# Binding the strand and helix surface of a Nostocales aspartic protease

The surface covered by the binder comprised the N-terminal strand, its neighbouring strands and a short helix of a retroviral-like aspartic protease family protein from Nostocales. The starting design, an 85-residue minibinder, paired its first strand with the target's strands and laid its later strands against the helix. All structures and binding outcomes described here were computed predictions, not measurements.

Target sequence: MLRIYETEALVDTGAVRTVLPMSIALELGLRIRGQQIAQYANGNEESIGVTEPVIIELVGREITEATLVTGNIVLIGQTVLETLDLLVDCRNQRLLPNPEHPNYPVMRI

Starting binder: DDDDDLLLNNDDDGVFAPIRLRADGEPPIGRRVATFEFNVNGEDYRLEVDKYEFPLDDDEYQTVYLVELYDDDGRLVDEDVIVVR

Each candidate was made from, and compared with, the best design so far, termed the parent sequence.

## The paired strand and its acidic neighbours

I19L+R20I in the binder produced predicted binding equivalent to that of the parent sequence. L19 kept the backbone hydrogen bond to target T7 and a similar hydrophobic environment, while I20 gave up the salt bridge to target E6. Neither mutation was retained.

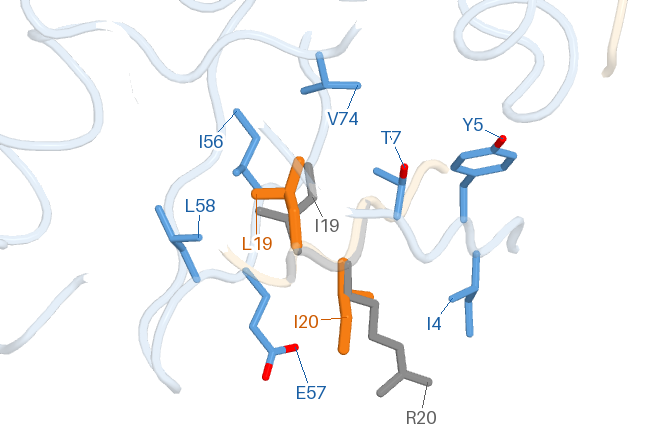
I19L+R20I near target T7, I56 and E57, with old side chains gray, new ones orange and target residues blue. Each close-up shows one of several predicted models, with close polar atoms joined by dashes; the text follows the consensus of the predictions, so the two can differ.

The P18R+R22E variant was judged equivalent in modelled binding and was set aside. R18 gained salt bridges to target E6 and E8, whereas E22 lost those to target E57 and E62, so the effects may have cancelled.

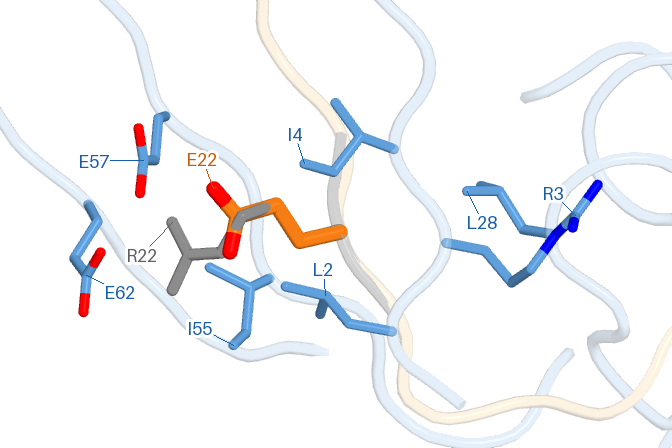
R22E beside target I55, E57 and E62.

For R22E+E79S, the prediction was no change in affinity, and the parent sequence stood. E22 again lost its salt bridges, and S79 lost the hydrogen bond to target S23. Backbone pairing with target I55 survived, perhaps explaining the tolerance.

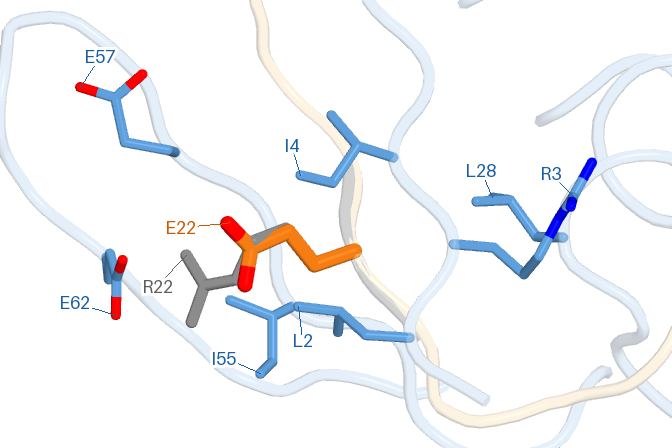
R22E with target I4, I55 and E62.

R20E+L66T also gave equivalent predicted binding and was dropped. E20 faced the like charges of target E6 and E57 but kept its backbone bond, while T66 only grazed the helix. Charge pairing along this strand appeared dispensable.

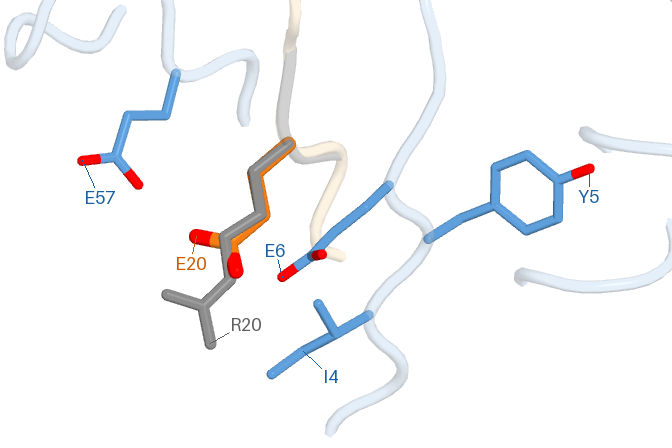
R20E near target I4, E6 and E57.

## The helix face and the flanks of the strand

The V15I+V81S variant was judged far better in predicted binding and became the parent sequence. I15 kept its backbone bond to target V11 and now packed against that residue, leaving target V88 and L95. The smaller S81 still met target M22, and binder D78 gained a hydrogen bond to target N72. The binder may have settled differently, although neither mutation could be credited alone.

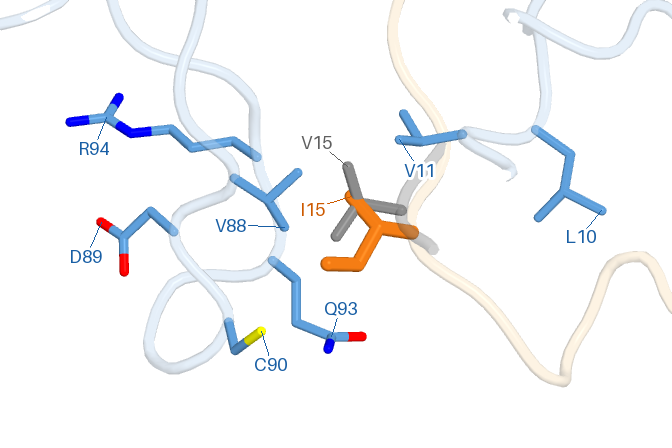
V15I among target V11, V88, Q93 and R94.

For L8I+L66F, a large loss of affinity was predicted, and the candidate was discarded. Binder position 8 made no persistent contact. F66 touched the same helix residues as leucine, but binder D78 and E79 lost hydrogen bonds to target N72 and M22, suggesting that the ring displaced the adjacent strand.

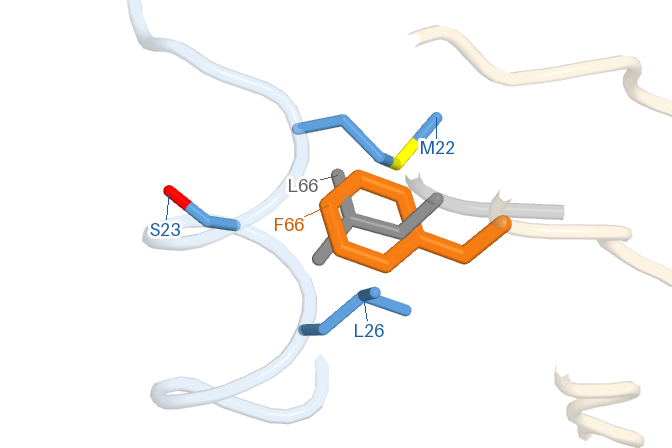
L66F against target M22, S23 and L26.

L8K+P18V produced looser predicted binding and was not kept. K8 had no stable partner, and V18 packed against target E6 while binder F16 lost contact with target E8. Losing proline's backbone restraint may have mattered, but the contacts gave no clear explanation.

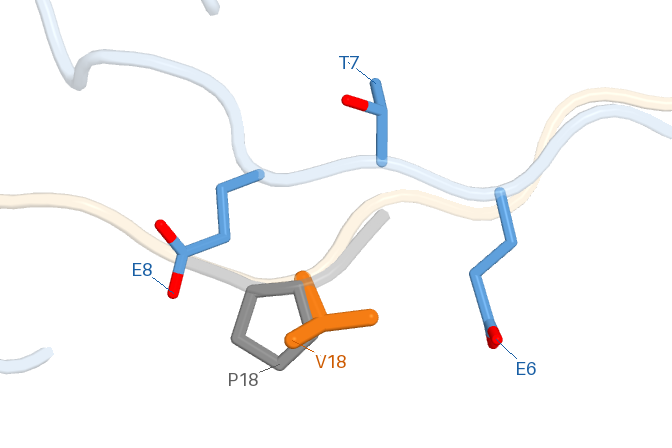
P18V beside target E6, T7 and E8.

The L66H+E68K variant was judged far worse in modelled binding and was rejected. H66 lost contact with target M22, and K68 lost a glancing contact with target S23. The same binder D78 and E79 hydrogen bonds disappeared as with F66, consistent with a poor fit for rings here.

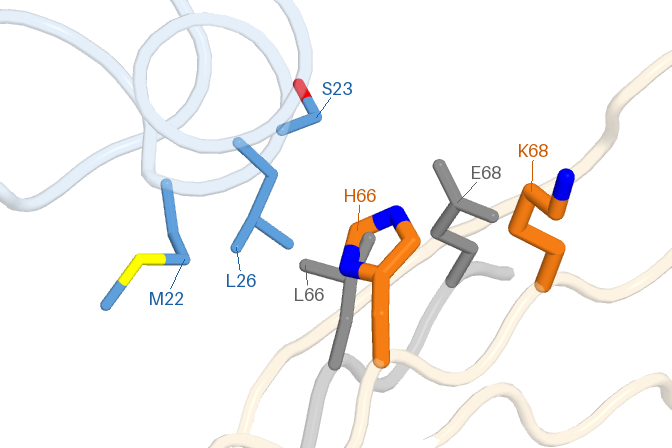
L66H+E68K facing target M22, S23 and L26.

For A17V+S81L, the predicted outcome was a large loss of affinity, so neither mutation was kept. V17 added contact with target V11, and L81 with target V69, yet binder I19 lost its packing against target I56 and I76. Added bulk at either site may have unseated the strand.

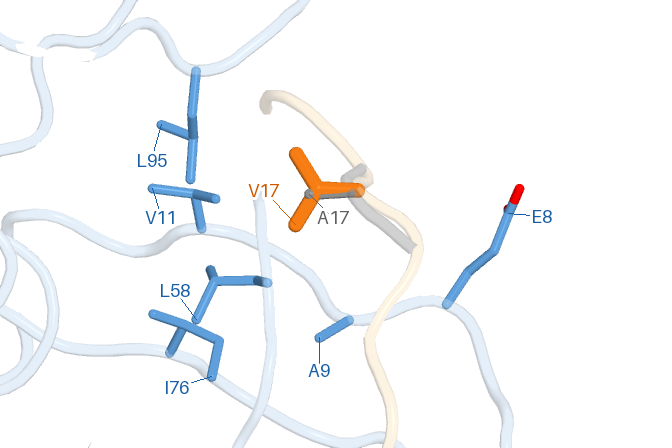
A17V among target A9, V11 and L95.

A23S+L76Q produced tighter predicted binding and became the parent sequence. Binder S23 kept its pairing with target R3 and added a hydrogen bond to the backbone of target L28, which alanine's side chain could not supply. Q76 only brushed the target, but binder V77 gained a hydrogen bond to target N72, and binder D57 a salt bridge to target R33. Either mutation could have been responsible.

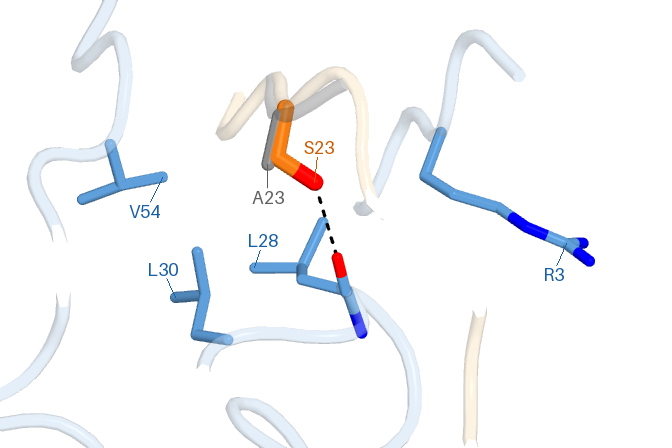
A23S near target R3, L28 and L30.

## The hydrophobic groove

The A17Q+I19L variant was judged equivalent in predicted binding and was not adopted. Q17 reached target L58 and bonded to the backbone of target L95, while L19 exchanged target I56, L58 and I76 for V74. Gains and losses possibly balanced.

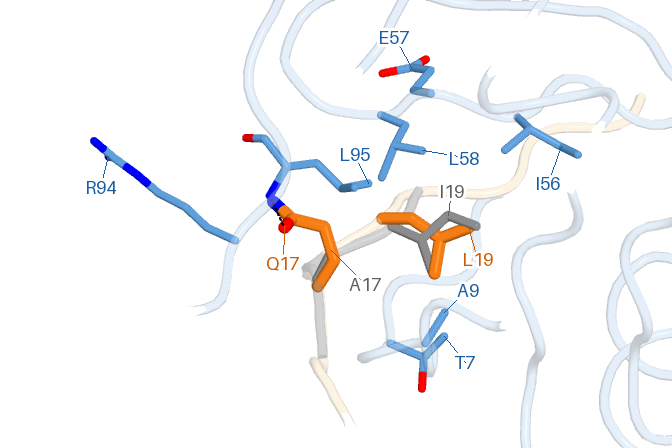
A17Q+I19L among target A9, I56, L58 and L95.

For D5R+I19L, no change in affinity was predicted, leaving the parent sequence in place. R5 made no lasting contact, and L19 preserved most of isoleucine's packing. The groove evidently accepted either isomer.

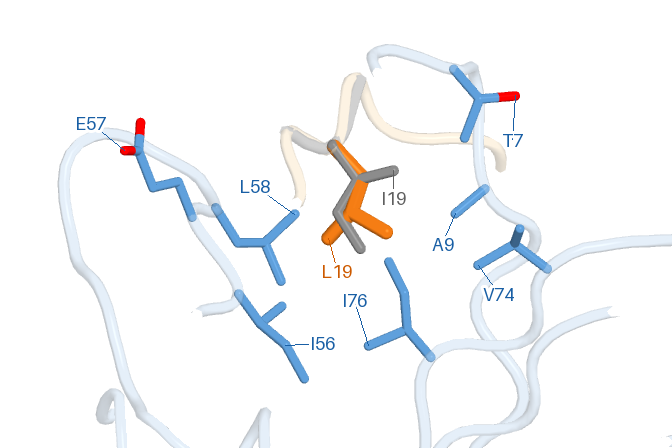
I19L near target A9, I56, L58 and I76.

A17Q+F54Y gave equivalent computed binding and was set aside. Q17 again reached target L58. Y54 kept the aromatic packing at the end of the helix and added a hydrogen bond to the backbone of target L30, without apparent benefit.

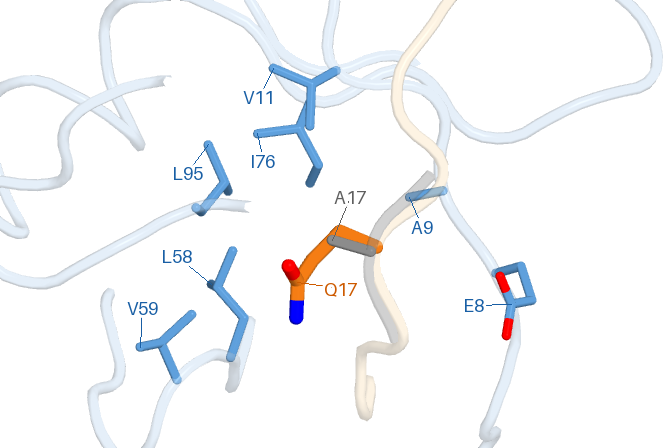
A17Q beside target A9, L58 and L95.

The A17F+G25D variant was judged worse in predicted binding and was discarded. F17 extended to target L58 and V59. D25 gained a salt bridge to target R31 but lost the backbone bond to target M1 and approached the like charge of target E52. The rigid ring or the loss of glycine's flexibility could have caused the decline.

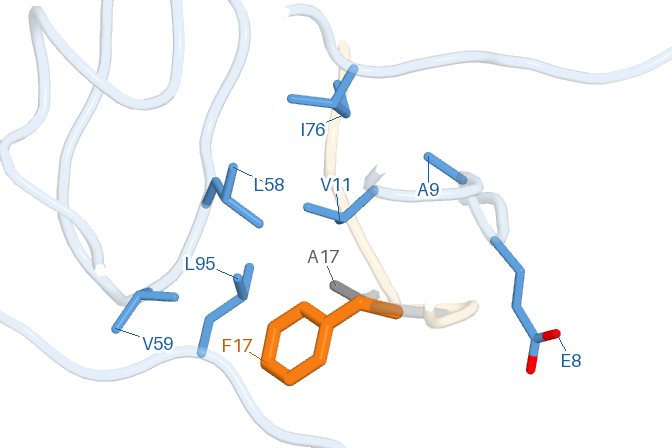
A17F among target L58, V59 and L95.

## The margins of the interface

For F16Y+E79D, a large loss of affinity was predicted, and the candidate was rejected. Y16 kept the contacts of phenylalanine. D79, one methylene shorter than glutamate, lost its packing against target P21 and its hydrogen bonds to target M22 and S23 at the start of the helix. Insufficient reach was the likelier cause, although E79S had been tolerated in the starting design, where the glutamate was less engaged.

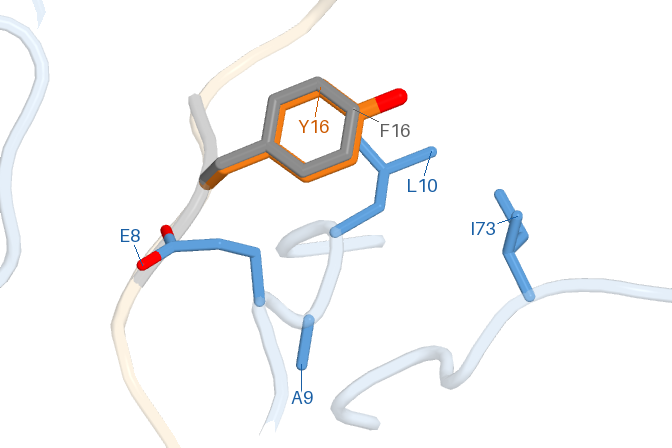
F16Y beside target E8, A9 and L10.

D13I+D24F produced equivalent predicted binding and was not retained. I13 extended the backbone pairing to target T13, while F24 traded a hydrogen bond to target M1 for packing against target L2. A gain at one end of the strand may have offset a loss at the other.

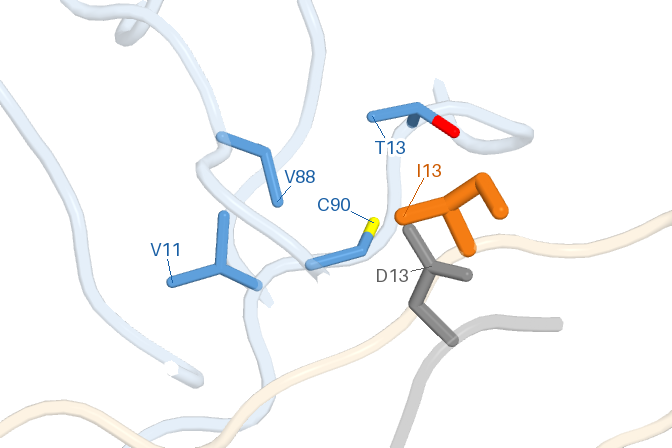
D13I near target V11, T13 and C90.

The I15M+R20G variant was judged equivalent in modelled binding and was dropped. M15 added contacts with target V88 and L95. G20 lost all side-chain interactions but kept its backbone bond to target E57, again suggesting that the main chain mattered most there.

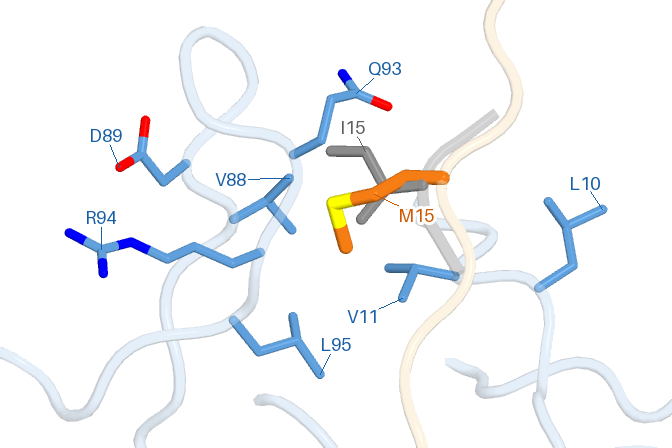
I15M among target V11, V88 and L95.

For I15W+R20K, the prediction was unchanged affinity, and the parent sequence remained. W15 reached the same target residues as methionine had, while K20 kept its packing without the salt bridges. Binder position 15 appeared to have room for large hydrophobic groups.

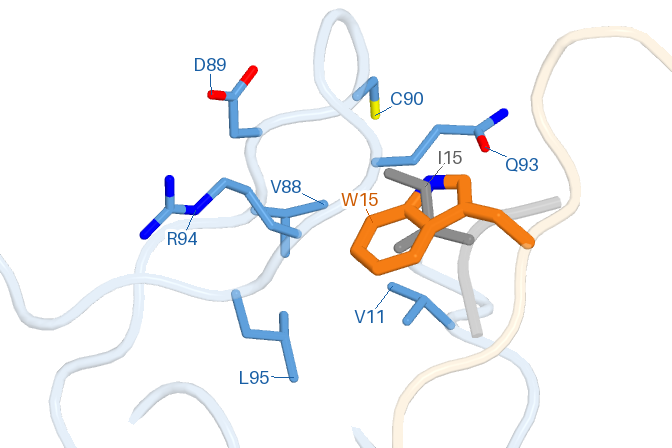
I15W among target V11, V88, R94 and L95.

R22M+L66V produced looser predicted binding and was discarded. Binder M22 lost the salt bridges to target E57 and E62, and the shorter V66 no longer reached target S23 or L26. Since R22E had been tolerated earlier, reduced helix packing was the more plausible cause, although L66T had also been tolerated before the leucine acquired these contacts.

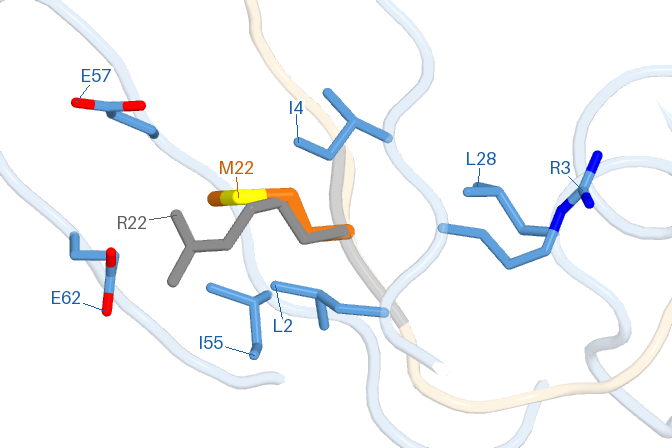
R22M beside target L2, I4, I55 and E57.

## The whole interface

The best design carried V15I+A23S+L76Q+V81S and was predicted to bind far better than the starting design, with a confidently modelled interface.

Final binder: DDDDDLLLNNDDDGIFAPIRLRSDGEPPIGRRVATFEFNVNGEDYRLEVDKYEFPLDDDEYQTVYLVELYDDDGRQVDEDSIVVR

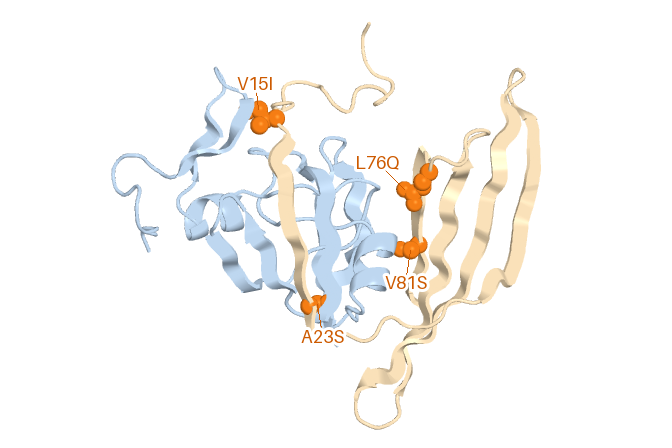
The final complex, with the target pale blue, the binder pale orange and the side chains of V15I+A23S+L76Q+V81S as orange spheres.

The predictions favoured a binder whose residues 15 to 25 formed backbone hydrogen bonds along the target's N-terminal segment. Within this stretch they favoured isoleucine or a larger hydrophobic residue at 15, alanine or flexible glutamine at 17, isoleucine or leucine at 19, and serine at 23, with F16, P18 and G25 retained. The salt bridges of binder positions 20 and 22 seemed largely optional.

Against the target helix, the predictions favoured an aromatic ring at binder position 54, leucine at 66, glutamine at 76, a glutamate at 79 long enough to reach the helix backbone, and a small serine at 81. They argued against rings or valine at 66, aspartate at 25 or 79, valine or phenylalanine at 17, and leucine at 81. Because mutations were made in pairs, these single-position preferences remained inferences.